A nanobody against a DsrE family protein from Ferroglobus

Target, the Ferroglobus DsrE family protein: MKNVSVIFHSGSYDRVHHGLSIALSALLMGGKAKLYFTHASLKYVKKGVKPSEKIVVEGDEYYAERYVSSVEEGHVEKLEEMIRYCKEVGAEIYACPASMAMLNISRDELIDEVDEVIGLSDFINRSKDFDLIFI

Starting nanobody, numbered sequentially along its chain: QVQLQESGGGLVQAGGSLRLSCAASRSILIFEFLNWYRQPPGMQRELVATITRDGSTNYADSVKGRFTISRDRARNTVYLQMNSLKPEDTGVYYCNANGFIKGIEYELNYWGQGTQVTVSS

The predicted pose of the binder on its target:
């Protein structure tokens, strides 16, 4: 795995978790990862209630129930820990200002792991020669 | 990839002290276990001390009360404070970091190159 850039759009816990899993895997195999939080995914980089304390999963009811149980039973790393691991292993983490404005989120409400607030074109430009993943 | 580099070894008189350092190229907090091993001359490598992610420590009986493992998250460094050193503490000391990340099923297992500790009578 070389270098990945992940654009997060989804507000579904399981989708964002999996995007973080992809990024962390790339980092652990010696690659680089850039993470860009937009739209509904911004809630996962806000200060306040930890994502694992209010798990929202899109999909059929059975799947959602099984997923939540799996997280609560400790079978999978918590999303907030995945963000921390990514950051600790060298991920660059960015947030979209247009999405922040839409959701009335200020810079000081973002978790410390967020490095910069940058526009999409800037993120795309920084992602030259990266594999771009939309989630 | 995480790389580990030990330092702080050397020649010391019995009863003396040394502090070993293990610098990691990336964050050490993703590991479930951070360990020091040693290999005495002509012998197999043996576990000396462990610190877990939650900060719990464990020691080989031969070093309890004399050695202390610790870590500095900001510097990505693991330490082994060795006091009251004895000739039988002589050997190559290795840093090891390992663990398993659930959900991506990724096995972590990294070793340093080792640092020589020699305790003279």
């Amino acid at each position: 795995m070389k270098n990945v850039s992940v654009i997060f759009h989804s507000g579904s816990y399981d989708r964002v978790h999996h995007g973080l899993s992809i990024a962390l895997s790339a980092l652990l195999m010696g690659g680089k990862a850039k993470l860009y939080f937009t739209h509904a995914s911004l809630k996962y980089v806000k200060k306040g209630v930890k994502p694992s304390e209010k798990i929202v999963v899109e999909g059929d009811e059975y799947y959602a129930e099984r997923y939540v149980s799996s997280v609560e039973e400790g079978h999978v790393e918590k999303l907030e820990e995945m963000i921390r691991y990514c950051k600790e292993v060298g991920a660059e983490i960015y947030a979209c200002p247009a999405s922040m404005a839409m959701l009335n989120i200020s810079r000081d409400e973002l978790i410390d792991e967020v490095d910069e607030v940058i526009g999409l074109s800037d993120f795309i430009n920084r992602s030259k020669d990266f594999d771009l993943i939309f989630i | 990839q995480v790389q580990l580099q030990e330092s702080g070894g050397g020649l010391v008189q019995a009863g003396g002290s040394l502090r070993l350092s293990c610098a990691a190229s990336r964050s050490i907090l993703i590991f479930e276990f951070l360990n020091w091993y040693r290999q005495p001359p002509g012998m197999q490598r043996e576990l000396v001390a462990t610190i877990t992610r939650d900060g719990s420590t464990n020691y080989a009986d031969s070093v309890k009360g004399r050695f202390t493992i610790s870590r500095d998250r900001a510097r990505n460094t693991v330490y082994l404070q060795m006091n009251s050193l004895k000739p039988e503490d002589t050997g190559v000391y290795y840093c090891n970091a390992n663990g398993f990340i659930k959900g991506i099923e990724y096995e972590l297992n990294y070793w340093g190159q080792g640092t020589q500790v020699t305790v003279s009578s």

All structures and changes in binding described here were predicted by computation, and none was measured.

1. Swapping Ile101→Phe and Tyr106→Asp in the binder's CDR3 reduced predicted binding. Ile101 had rested on target Leu24, while Tyr106 had lain against target Leu28 and Met29 and hydrogen-bonded to the Leu28 backbone. The variant could not be placed reliably on the target. A carboxylate probably suited this nonpolar patch poorly, and the phenyl ring may have fitted badly, but their effects were not separated. The starting design remained the incumbent.

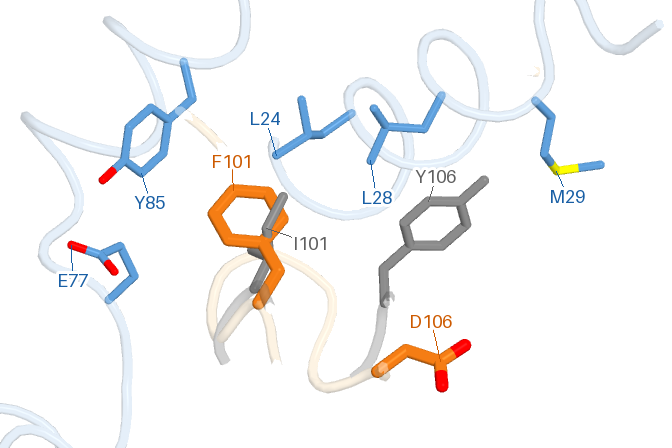
Ile101→Phe and Tyr106→Asp near target Leu24, Leu28, Met29, Glu77 and Tyr85, with old side chains gray, new ones orange and target residues blue. These views use one predicted model apiece and draw its polar contacts as dashes; the discussion ignores those that don't recur across predictions.

2. Ser27→Tyr, in CDR1, improved predicted binding. The serine had touched target Glu88 and formed a hydrogen bond with it. Tyrosine gave up that bond but lay against both Glu88 and its neighbor Val89, suggesting that covering more of this helix with a broad ring was worth more than a small polar contact. The swap was carried forward.

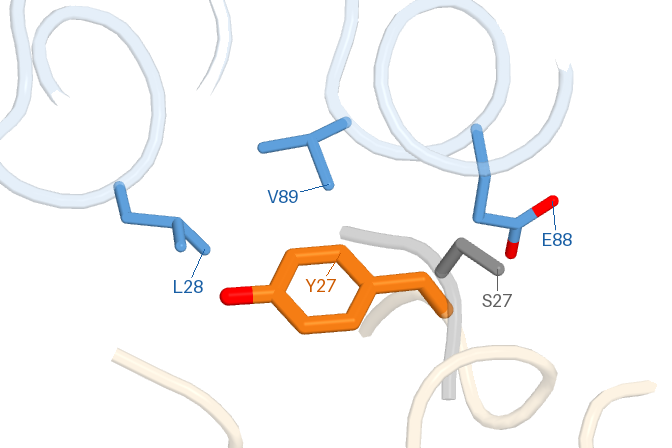
Ser27→Tyr beside target Leu28, Glu88 and Val89.

3. With Phe100→Ile and Ile104→Arg in CDR3, predicted binding was greatly reduced. Phe100 had only grazed target Glu77, whereas Ile104 had sat against target Ser21 and Leu24. No dependable model of the new complex emerged. Forcing a long, charged arginine into a snug aliphatic contact was a plausible cause, although the lost ring at position 100 could also have mattered. Neither swap was kept.

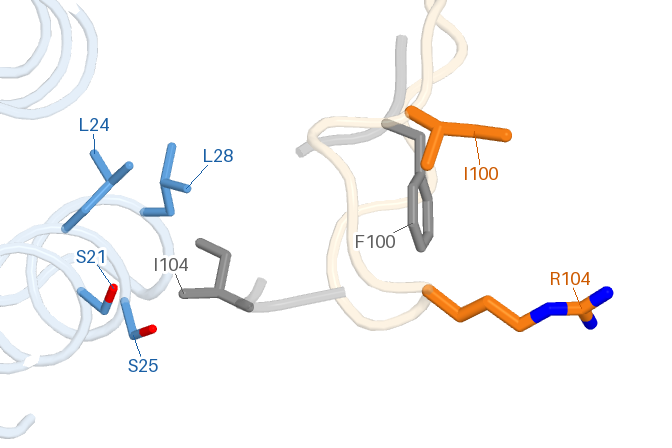
Phe100→Ile and Ile104→Arg laid onto the incumbent's pose, with target Ser21, Leu24, Ser25 and Leu28.

4. The CDR1 swap Leu29→Asn left predicted binding essentially unchanged. Asparagine preserved leucine's contact with target Glu88 and added a hydrogen bond to it, and binder Ile30 also came against Glu88. The new bond may only have repaid the cost of taking water away from two polar groups. The incumbent kept Leu29.

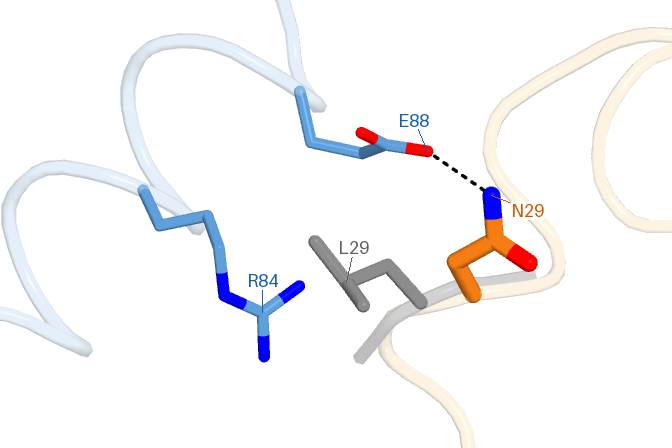
Leu29→Asn with target Arg84 and Glu88.

5. At the same position, Leu29→Phe reduced predicted binding. Leucine had leaned on target Glu88, but the phenylalanine variant had no well-defined placement. Since leucine and asparagine had performed alike, the bulk or rigidity of the ring seemed a likelier problem than its lack of polarity. The swap was dropped.

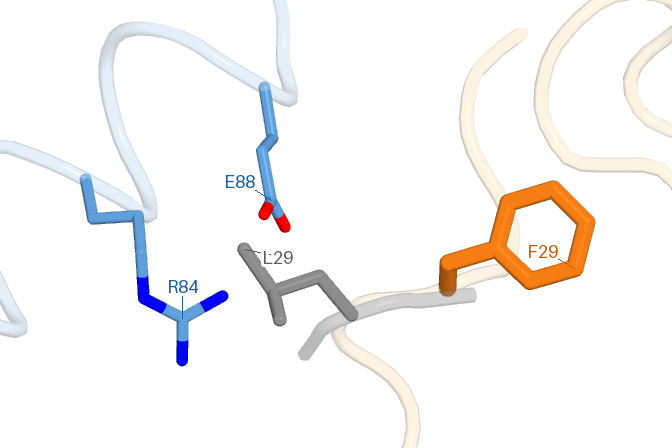
Leu29→Phe with target Arg84 and Glu88.

6. Arg26→Phe and Ile28→Met, made together in CDR1, sharply reduced predicted binding. Arg26 had donated a hydrogen bond to the backbone of target Val89, and Ile28 had just brushed target Glu88. The variant's contacts were uncertain, but a phenylalanine side chain could not have supplied that bond. Methionine might also have altered the loop's shape, so the loss could not be assigned to either swap. The incumbent stood.

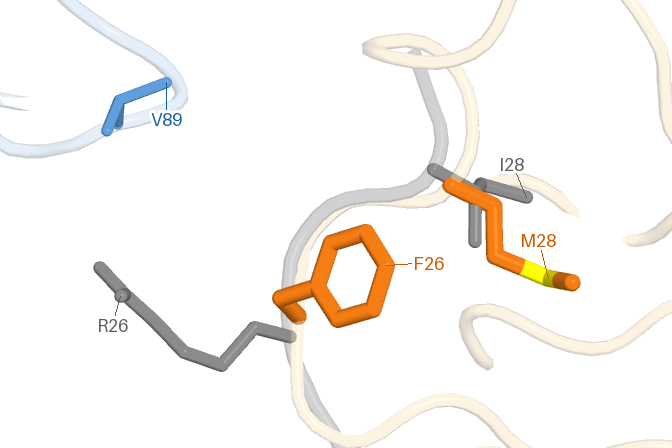
Arg26→Phe and Ile28→Met superimposed on the incumbent's pose, near target Val89.

7. Predicted binding was reduced by Tyr27→Glu combined with Ile30→Leu. In the incumbent, Tyr27 had covered target Glu88 and Val89, and Ile30 had touched target Tyr85. The variant gave no trustworthy arrangement to inspect. Glutamate removed the ring and would have brought a negative charge near Glu88, while leucine's different branching may have met Tyr85 less well. Both swaps were discarded.

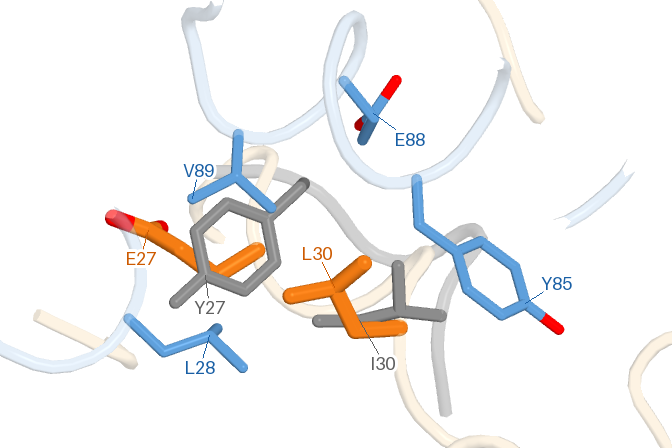
Tyr27→Glu and Ile30→Leu laid onto the incumbent's pose, with target Leu28, Tyr85, Glu88 and Val89.

8. The single CDR3 swap Ile101→Asn greatly reduced predicted binding. Isoleucine had made a hydrophobic contact with target Leu24, and with asparagine the binder could not be positioned with any certainty. Because the two side chains are fairly close in size, this step pointed to a need for nonpolar surface here. Ile101 stayed.

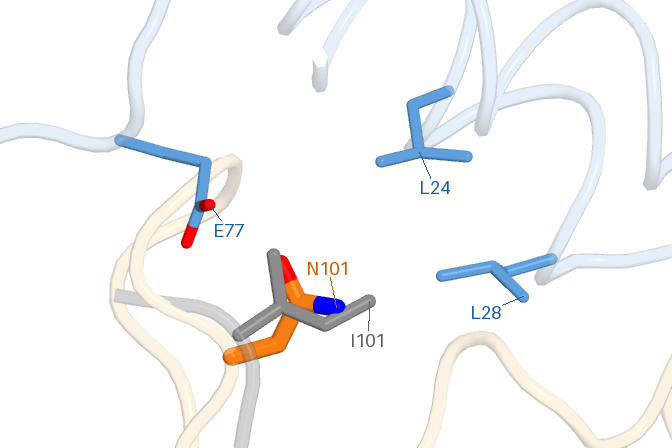
Ile101→Asn near target Leu24, Leu28 and Glu77.

9. Tyr27→Pro reduced predicted binding. Proline still touched target Glu88 but no longer reached Val89, and a new contact between binder Arg26 and that valine evidently did not compensate. As in step 2, the side chain spanning both target residues did better, though proline may also have constrained the CDR1 backbone. The incumbent retained its tyrosine.

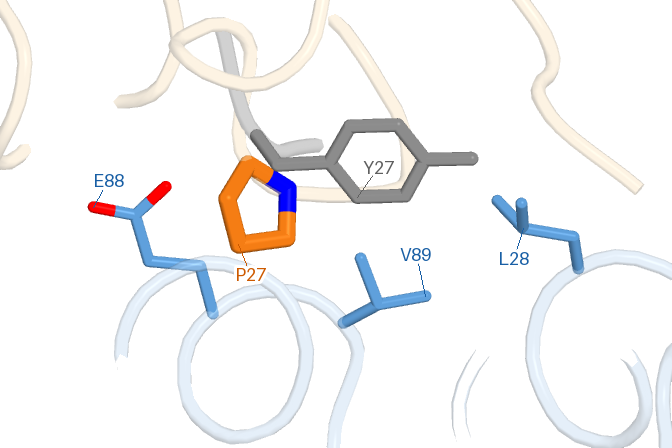
Tyr27→Pro beside target Leu28, Glu88 and Val89.

10. After Tyr106→Trp in CDR3, predicted binding was about the same. The incumbent's tyrosine had lain on target Leu28 and hydrogen-bonded to its backbone. Tryptophan lost the bond but touched both Leu28 and Met29, so wider nonpolar contact appeared to offset the missing polar one. Tyr106 was kept.

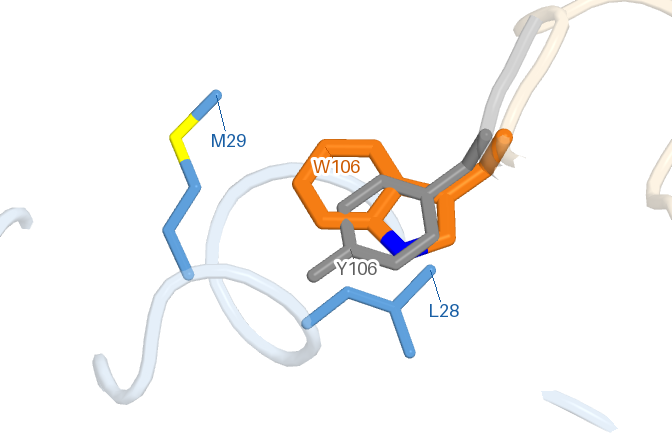
Tyr106→Trp with target Leu28 and Met29.

11. Pairing Leu29→Ile with Ile30→Phe reduced predicted binding by a large margin. Leu29 had contacted target Glu88 and Ile30 had contacted target Tyr85, but where their replacements sat could not be established. Both swaps preserved hydrophobic character, which suggested a problem of shape, from branching nearer the backbone at position 29, a bulky ring at 30, or both. The pair was not adopted.

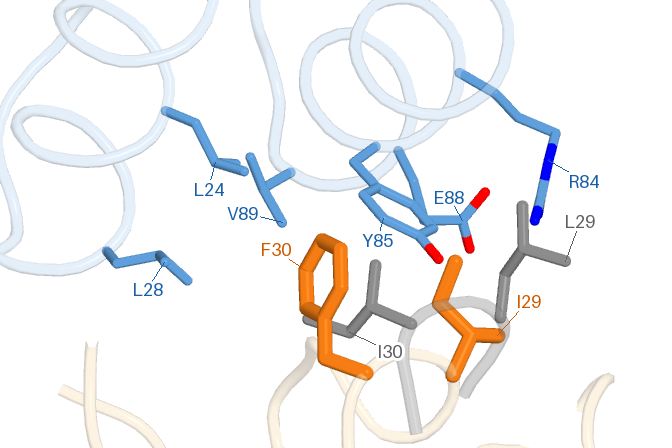
Leu29→Ile and Ile30→Phe among target Leu24, Leu28, Arg84, Tyr85, Glu88 and Val89.

12. Glu105→Gly, in CDR3, improved predicted binding. Neither residue made a persistent contact with the target, but the backbone of nearby binder Gly103 gained a hydrogen bond to target Glu77. The benefit was presumably indirect: glycine may have let the loop settle closer, or removing a negative charge may have eased its approach to Glu77. This variant became the incumbent.

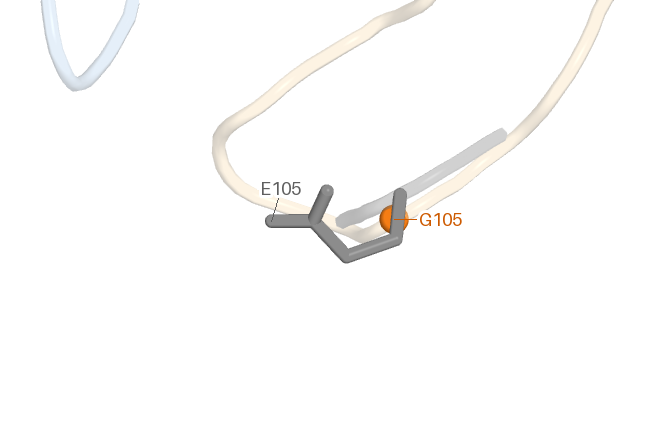
Glu105→Gly, with no target residue close enough to be drawn.

13. Tyr27→Gly together with Ile30→Phe reduced predicted binding. Glycine exchanged the ring's contacts with target Glu88 and Val89 for a hydrogen bond between its own backbone and that of Glu88. Ile30 had by then been touching target Leu24, Leu28 and Tyr85; phenylalanine kept Tyr85 and gained Val89 but left both leucines.

Binder Arg26 shifted from the Val89 backbone to bond with the backbones of target Leu27 and Gly31, also touching target Gly30. Binder Leu29 lost its contact with Glu88, and binder Tyr106 lost its bond to target Leu28. The new interactions apparently did not repay these scattered losses, and neither swap was retained.

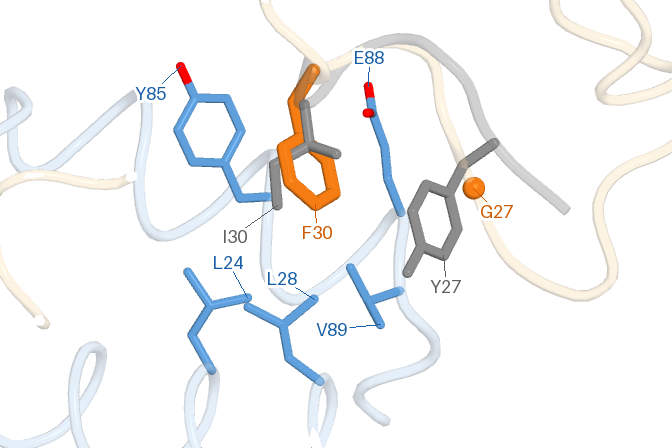
Tyr27→Gly and Ile30→Phe with target Leu24, Leu28, Tyr85, Glu88 and Val89.

14. Predicted binding was greatly reduced by Ile104→Pro alone. Isoleucine had fitted against target Ser21 and Leu24, and the proline variant yielded no reliable bound structure. Proline has less reach, lacks a backbone NH and restricts the chain, so it could have both weakened the contact and distorted CDR3. Ile104 remained.

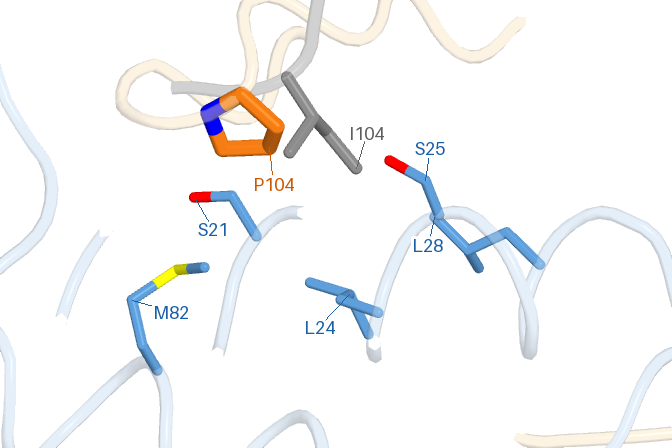
Ile104→Pro near target Ser21, Leu24, Ser25, Leu28 and Met82.

15. Leu29→Asn in CDR1 and Gly103→Ala in CDR3 together improved predicted binding. Where leucine had simply touched target Glu88, asparagine also hydrogen-bonded to it through both side chain and backbone. Alanine kept glycine's backbone bond to target Glu77 and added contacts with target Val76 and Met82, suitable partners for a methyl group. The backbone of binder Ile28 gained a bond to Glu88, and binder Lys102 came against Glu77.

Leu29→Asn alone had been neutral in step 4, which hinted that alanine or the combination was responsible. However, that step had used an earlier incumbent, and Gly103→Ala was never tried alone. Both swaps were kept.

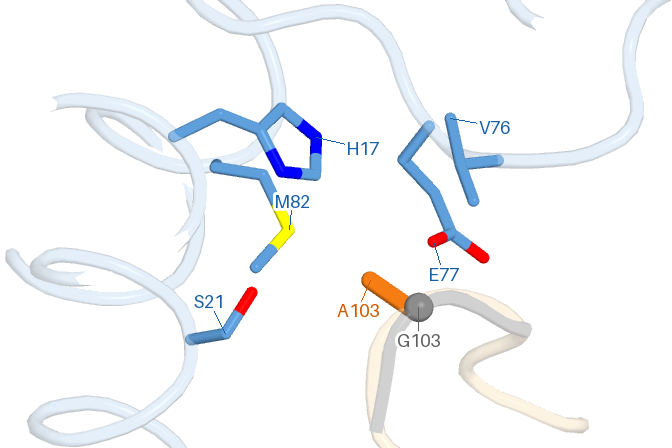
Gly103→Ala with target His17, Ser21, Val76, Glu77 and Met82.

The best design carried Ser27→Tyr, Leu29→Asn, Gly103→Ala and Glu105→Gly. Its predicted binding was greatly improved over the start, and its interface was modelled with confidence.

Final nanobody: QVQLQESGGGLVQAGGSLRLSCAASRYINIFEFLNWYRQPPGMQRELVATITRDGSTNYADSVKGRFTISRDRARNTVYLQMNSLKPEDTGVYYCNANGFIKAIGYELNYWGQGTQVTVSS

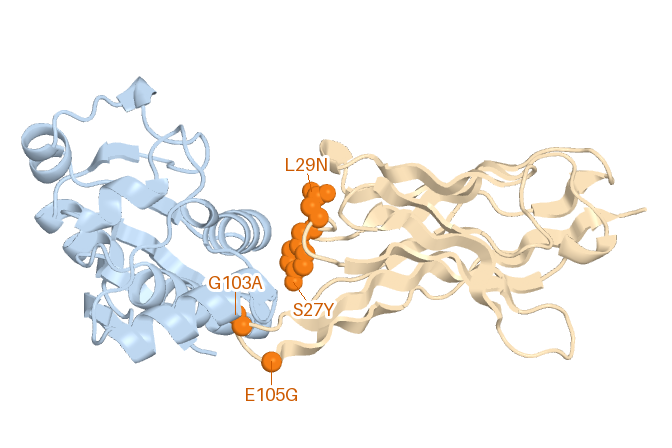
The whole final complex, with the target pale blue, the binder pale orange and side chains that differ from the start as orange spheres.

The predictions favored a binder that held the target helix bearing Tyr85, Glu88 and Val89 mainly through CDR1. Binder position 27 did best with a broad aromatic ring across Glu88 and Val89, while Arg26 supplied a hydrogen-bond donor for the Val89 backbone. Position 29 accepted a medium-sized leucine or asparagine beside Glu88. Binder Ile30 lay against Tyr85, as did the unvaried CDR2 residue Arg53, which also hydrogen-bonded to it.

In CDR3, the predictions favored branched aliphatic side chains at 101 and 104. Ile101 began on target Leu24 and ended on Tyr85, and Ile104 finished against target Ser21, Leu24 and Ser25. Small residues suited the positions around them, with alanine at 103 facing target Val76 and Met82 and glycine at 105. Binder Lys102, never swapped, bonded to the backbone of target Gly74 and touched His75, and the binder backbone at 102 and 103 engaged target Glu77. Either tyrosine or tryptophan served at 106, over target Leu28 and Met29.

The clearest things to avoid, each predicted from a single swap, were polar asparagine at 101, proline at 27 or 104, and phenylalanine at 29. Charged residues at 27, 104 or 106, phenylalanine at 26 or 101, and replacements for Ile30 were disfavored only in paired swaps, so the case against each was less certain.